# Sequence edits in a minibinder against a Pseudomonadota DNA-binding protein

Target, a DNA-binding protein from Pseudomonadota: MTLQNLLGVSLDAVRPDRDQATRLLAAAERNLADAQLAGLSNENRFDAAYKAIMQLAMLALHANGFRTLTSRPGHHQTAIQTLPQTIGLPVERMIVLDALRKQRNLSDYSGDVVQASAVRECFDSATALLIDVKAWLDGNKPELVGAQ

Starting minibinder: MKMSIEELRKKMEESKGDILILVSLVKYMREQYPEEYERISKEIEESILKRGKDEDVSMRDLLLEFMKLLIEELEKQ

All structures and binding effects described here, however plausible, are computed predictions rather than measurements.

## Contacts around target Val91 and Glu92

With glutamate in place of Phe66, in binder helix 4, predicted binding weakens sharply. The phenylalanine rests against target Val91 and Glu92, whereas the glutamate forms a salt bridge with target Lys102 in a different pose. A carboxylate is presumably a poor match for a nonpolar valine and another acid. The starting design remains the parent sequence.

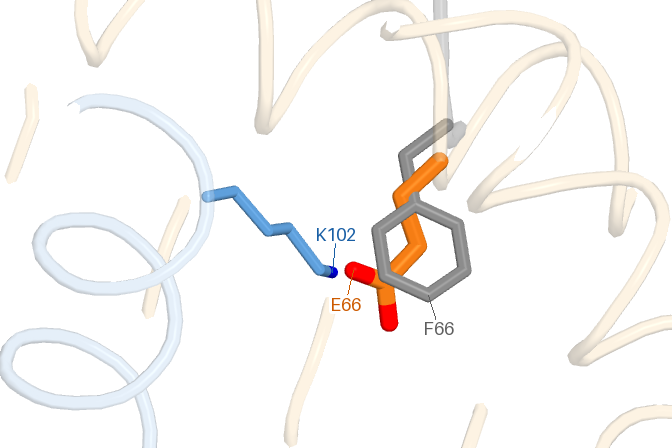
Glutamate (orange) in place of binder Phe66 (gray), with target Lys102 (blue) and the old binder overlaid on the new pose. Here and below, any dashes link polar atoms that lie close in one sampled model; a bond that most other predictions lack is treated as absent in the text.

The next candidate has isoleucine in place of Val26 in binder helix 2 and glycine in place of Glu45 in helix 3, and its computed affinity improves on the parent sequence. Ile26 keeps the valine's contact with target Glu92. Gly45 gives up packing against target Pro84 and Gln85, along with a hydrogen bond to the latter, and only grazes target Val91 and Met94. Binder Glu46 now lies against target Met1. Neither edit can be credited alone, and both are carried forward.

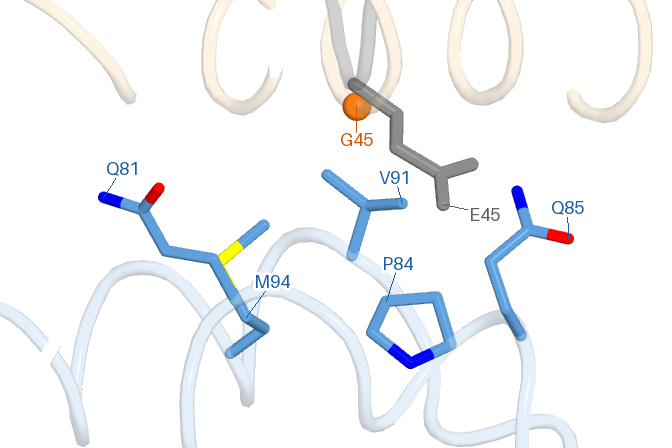
Glycine in place of binder Glu45, with target Gln81, Pro84, Gln85, Val91 and Met94.

## The target surface from Met94 to Lys102

With tyrosine in place of Val57 in a binder loop and tryptophan in place of Met59 in helix 4, modelled affinity sinks below that of the parent sequence. Tyr57 retains the backbone hydrogen bond to target Lys102 and adds a hydrogen bond to target Asp98. Met59 spans target Ile95, Val96 and Ala99, but the tryptophan meets Ala99 and Lys102. Lost nonpolar packing may outweigh the new bond, although the edits are not separated. Neither is kept.

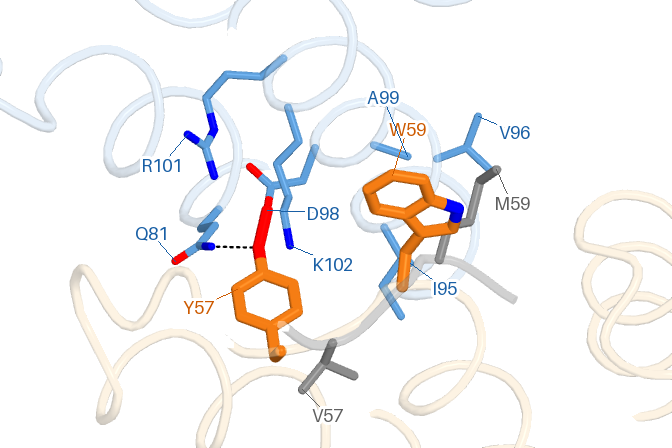
Tyrosine and tryptophan in place of binder Val57 and Met59, with target Gln81, Ile95, Val96, Asp98, Ala99, Arg101 and Lys102.

The candidate with valine in place of Ile48 and glycine in place of Lys50, both in binder helix 3, is predicted to be a weaker binder than the parent sequence. The shorter valine still reaches target Gln81 and Met94 but no longer Ile95, and the glycine loses the lysine's contact with target Met1. Either loss could matter, as could glycine's tendency to loosen a helix. Both edits are dropped.

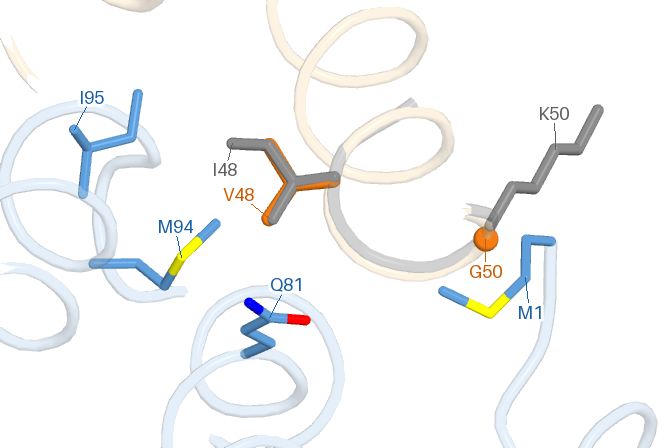
Valine and glycine in place of binder Ile48 and Lys50, with target Met1, Gln81, Met94 and Ile95.

Against the target, serine in place of binder Ile48 is expected to make for a much worse binder. Where isoleucine nestles among target Gln81, Met94 and Ile95, serine only brushes Gln81 and Met94. Binder Tyr37 also stops packing against target Glu92. This isolated edit suggests that position 48 needs nonpolar bulk, and the isoleucine stays.

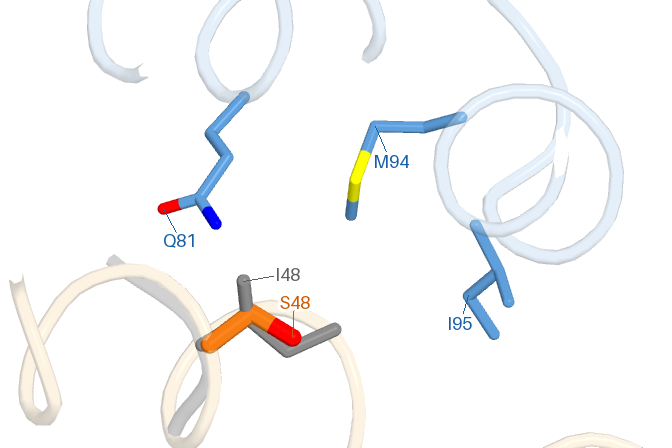
Serine in place of binder Ile48, with target Gln81, Met94 and Ile95.

## Binder side chains facing target Pro90, Val91 and Glu92

With histidine in place of binder Phe66, predicted binding weakens. The smaller, more polar ring keeps the contact with target Val91 but loses that with Glu92. Together with the larger penalty for glutamate, this points to a preference for nonpolar side chains here. The parent sequence keeps phenylalanine.

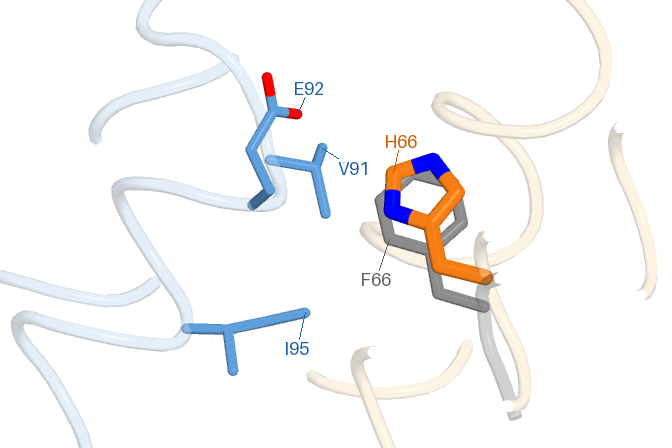
Histidine in place of binder Phe66, with target Val91, Glu92 and Ile95.

For lysine in place of Tyr37, in binder helix 3, computed affinity shows a steep decline from the parent sequence. The tyrosine hydrogen-bonds to the backbone of target Val91 and to target Glu92, and also leans on that glutamate. The lysine candidate cannot be placed reliably on the target and is set aside. A flexible positive side chain apparently cannot stand in for a ring that holds a hydroxyl in position.

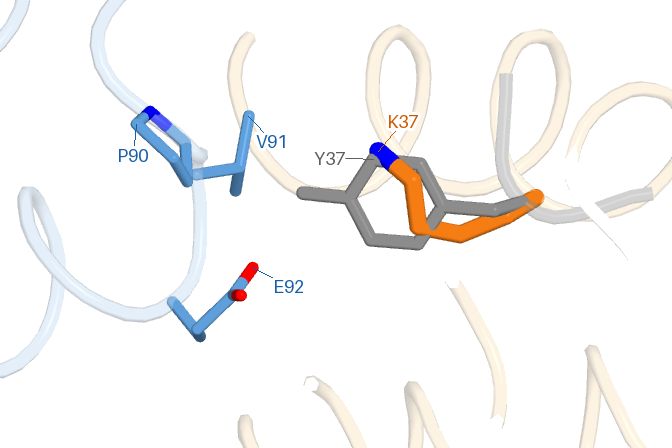
Lysine in place of binder Tyr37, overlaid on the earlier design's pose, with target Pro90, Val91 and Glu92.

With phenylalanine in place of Ile44, in binder helix 3, modelled affinity stays about level with the parent sequence. The side chain's contact moves from target Val91 to Ile95, while binder Phe66 loses its packing against target Glu92. Gains and losses may roughly cancel, and the edit is not adopted.

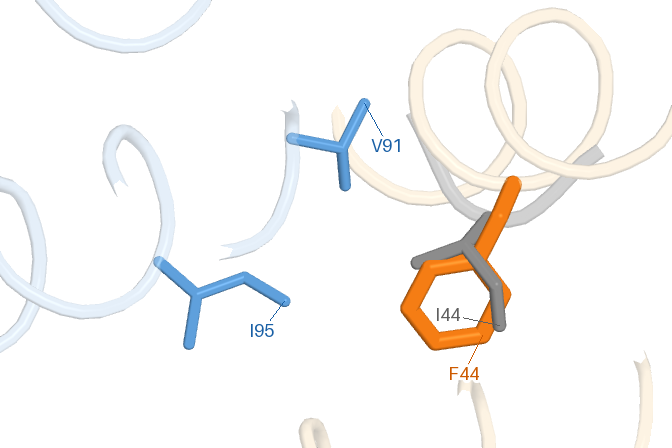
Phenylalanine in place of binder Ile44, with target Val91 and Ile95.

The candidate with lysine in place of Arg30, in binder helix 2, is predicted to bind far more weakly than the parent sequence. Arginine lies against target Pro90 and forms a salt bridge with target Glu92. Lysine scarcely meets the proline and makes no bridge, and binder Tyr37 loses its hydrogen bond to the target Val91 backbone. Since the charge is unchanged, the reach and shape of the guanidinium group probably matter. Arg30 is retained.

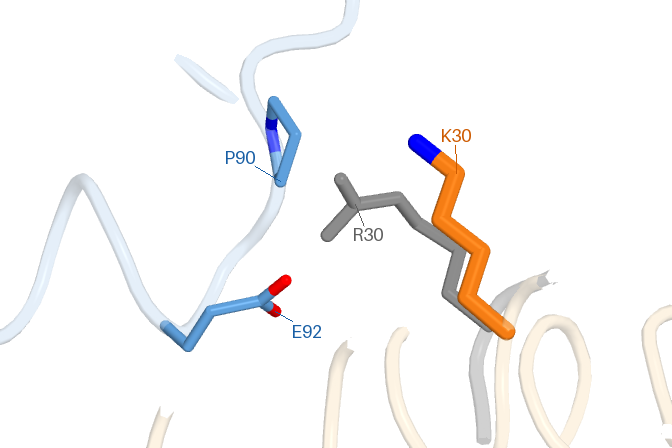
Lysine in place of binder Arg30, with target Pro90 and Glu92.

Arginine in place of binder Ile26 is expected to make for a far worse binder. Isoleucine, like valine before it, sits against target Glu92, but the arginine candidate has no dependable pose from which to read contacts. The site may suit a compact nonpolar group better than a long charged one, despite the neighbouring acid. The edit is discarded.

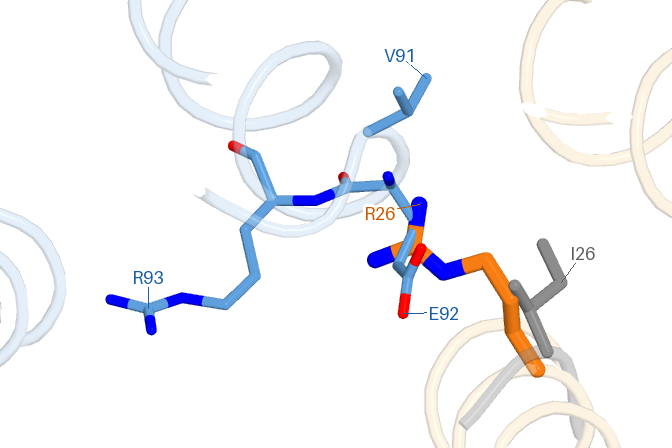
Arginine in place of binder Ile26, overlaid on the earlier design's pose, with target Val91, Glu92 and Arg93.

## Binder helices 2 and 4 near target Val96

With alanine in place of Val23, in binder helix 2, predicted binding improves. The valine only skims target Glu92 and Val96, whereas alanine settles against Glu92. Binder Leu20 gains contact with target Glu121, and binder Met59 exchanges target Val96 for Asp98 and Lys102, although binder Leu62 leaves target Ile95. The smaller side chain may let helix 2 sit closer. This candidate becomes the parent sequence.

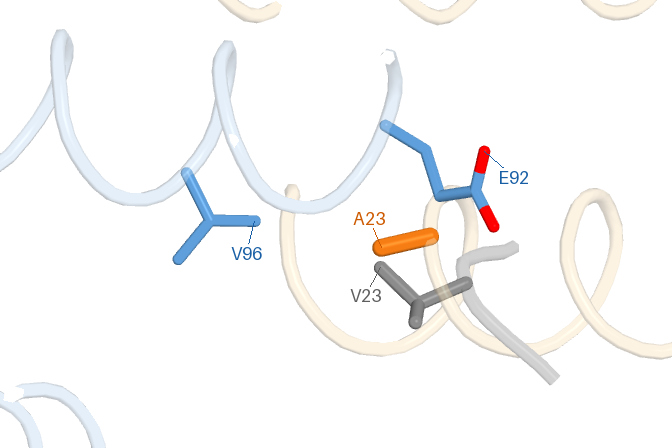
Alanine in place of binder Val23, with target Glu92 and Val96.

For serine in place of binder Met59, computed affinity shows a gain over the parent sequence. Methionine stretches across target Ile95, Asp98, Ala99 and Lys102; serine keeps the Ala99 contact and hydrogen-bonds to Lys102. Binder Leu62 returns to target Ile95 and binder Leu49 reaches target Thr82, while binder Lys53 leaves target Pro73. A small polar residue plausibly engages the lysine while leaving its neighbours room to pack. The edit is carried forward.

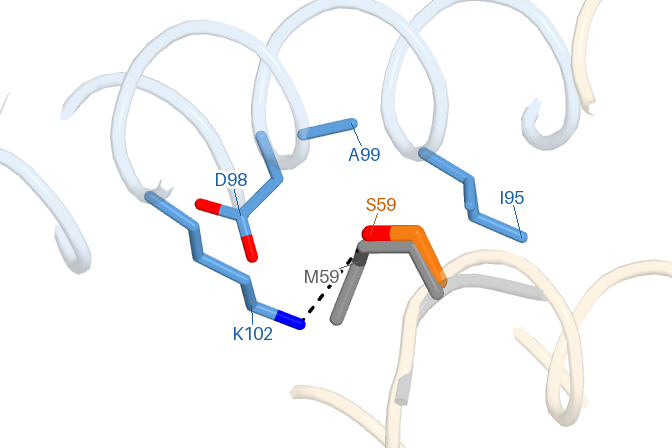
Serine in place of binder Met59, with target Ile95, Asp98, Ala99 and Lys102.

With leucine in place of binder Ala23, modelled affinity falls below that of the parent sequence. Leucine touches target Val96 as well as Glu92, but binder Leu20 and Ser59 lose their packing against target Glu121 and Ala99, respectively. The hydrogen bond from binder Tyr37 to the target Val91 backbone also disappears. Bulk here seems to prop the surfaces apart, consistent with alanine's advantage over valine, and Ala23 stays.

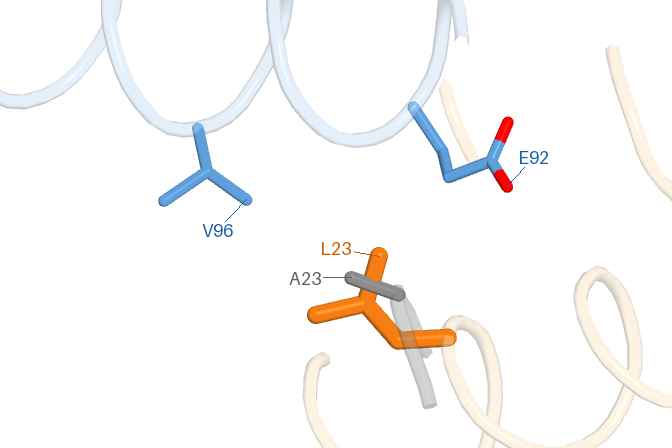
Leucine in place of binder Ala23, with target Glu92 and Val96.

## The interface rim and the patch around target Glu92

The candidate with alanine in place of Glu55, in a binder loop, and leucine in place of binder Phe66 is predicted to bind much like the parent sequence. Position 55 has no lasting target contact in either form. Leu66 meets target Val91 and Glu92 only lightly, binder Ile44 loses target Val91, and binder Lys53 regains target Pro73. Leucine may be tolerated because it is nonpolar, though the paired edit leaves this uncertain. Neither edit is kept.

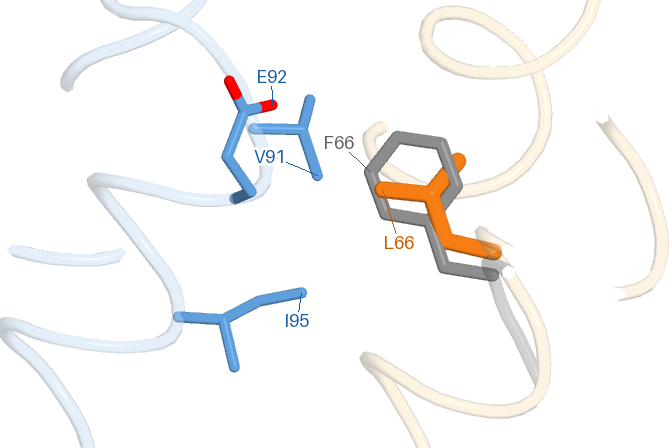
Leucine in place of binder Phe66, with target Val91, Glu92 and Ile95.

Against the target, lysine in place of Leu20, in binder helix 2, is expected to leave binding essentially unchanged. Both side chains rest against target Glu121, and the lysine forms no salt bridge with it, which may be why the opposite charge brings no benefit. The parent sequence keeps leucine.

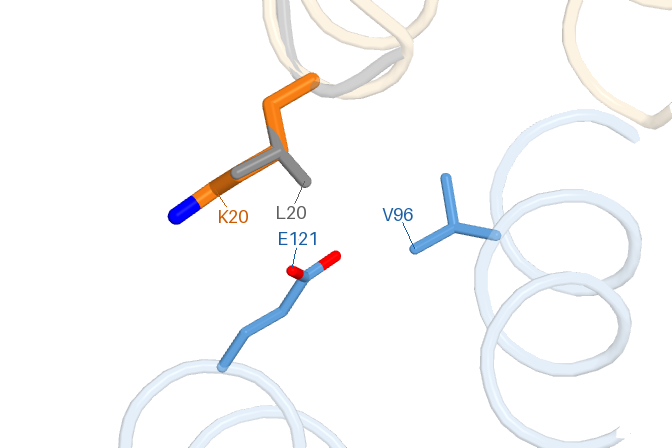
Lysine in place of binder Leu20, with target Val96 and Glu121.

With serine in place of binder Val57, predicted binding holds steady. The hydrogen bond to target Lys102 comes from the loop's backbone and survives the edit. Binder Asp56 gains salt bridges with target Arg101 and Lys102 but also approaches the like charge of target Asp98, so attraction and repulsion may offset each other. Valine is retained.

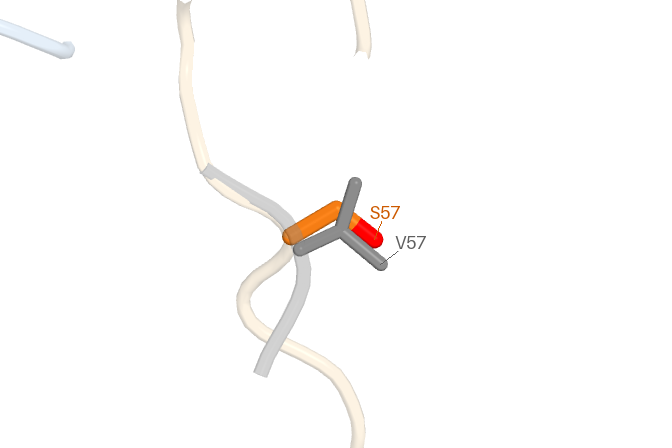
Serine in place of binder Val57, with no target residue near enough to be drawn.

For isoleucine in place of binder Tyr37 together with arginine in place of Leu63, in binder helix 4, computed affinity drops far below that of the parent sequence. Ile37 touches target Glu92 but lacks the tyrosine's hydrogen bonds, and Arg63 meets target Ala99 instead of Glu92 and Ile95. The pose shifts: binder Ile19 and Leu20 find new partners, while binder Ala23 and Arg30 lose their packing against target Glu92 and Pro90, respectively. The earlier lysine result implicates the loss of Tyr37, but either edit could contribute, and both are rejected.

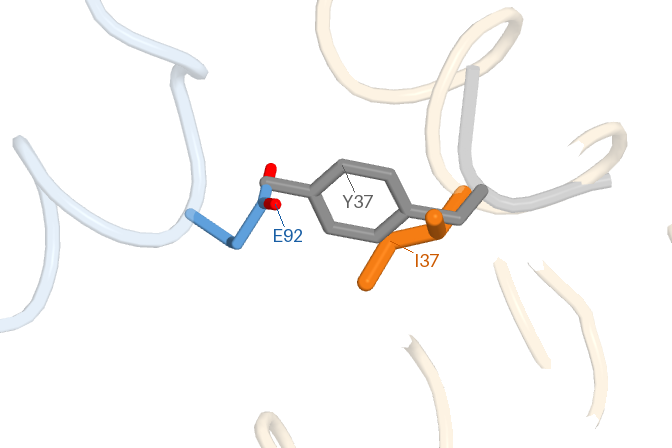
Isoleucine in place of binder Tyr37, with target Glu92 and the old binder overlaid on the new pose.

## The interface as a whole

The best design carries alanine in place of Val23, isoleucine in place of Val26, glycine in place of Glu45 and serine in place of Met59. It is predicted to bind far better than the starting design, and its interface is modelled with confidence.

Final sequence: MKMSIEELRKKMEESKGDILILASLIKYMREQYPEEYERISKEIGESILKRGKDEDVSSRDLLLEFMKLLIEELEKQ

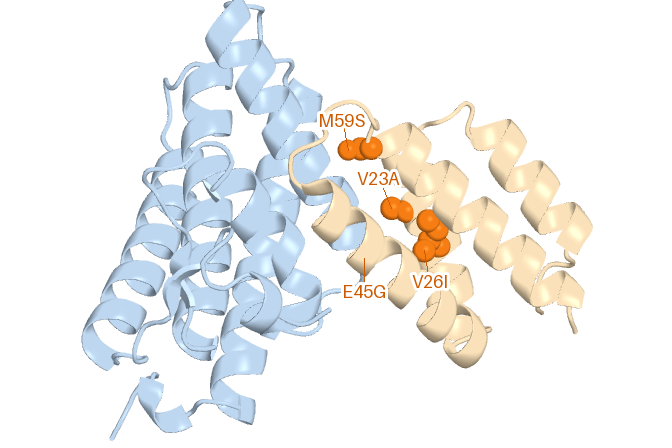
The final complex, with the target in pale blue, the binder in pale orange and side chains that differ from the start as orange spheres.

The predictions favor a binder anchored around target Pro90, Val91 and Glu92, with arginine at binder position 30 for the salt bridge and tyrosine at 37 for hydrogen bonding. Nonpolar binder side chains surround this anchor: a compact one at 26, isoleucine at 48 to reach target Met94 and Ile95, and phenylalanine or possibly leucine at 66. Binder Leu62 and Leu63 also cover target Ile95, though neither is tested alone. Small residues are favored at binder positions 23 and 59, alanine beside target Glu92 and serine beside target Lys102, while binder positions 20, 44 and 57 tolerate some change.

The predictions argue against charged substitutions such as arginine at binder position 26 or glutamate at 66, against shrinking position 48 or enlarging 23, and against lysine at 30 or 37. Around target Glu92, they favor fit and hydrogen-bond geometry over opposite charge alone.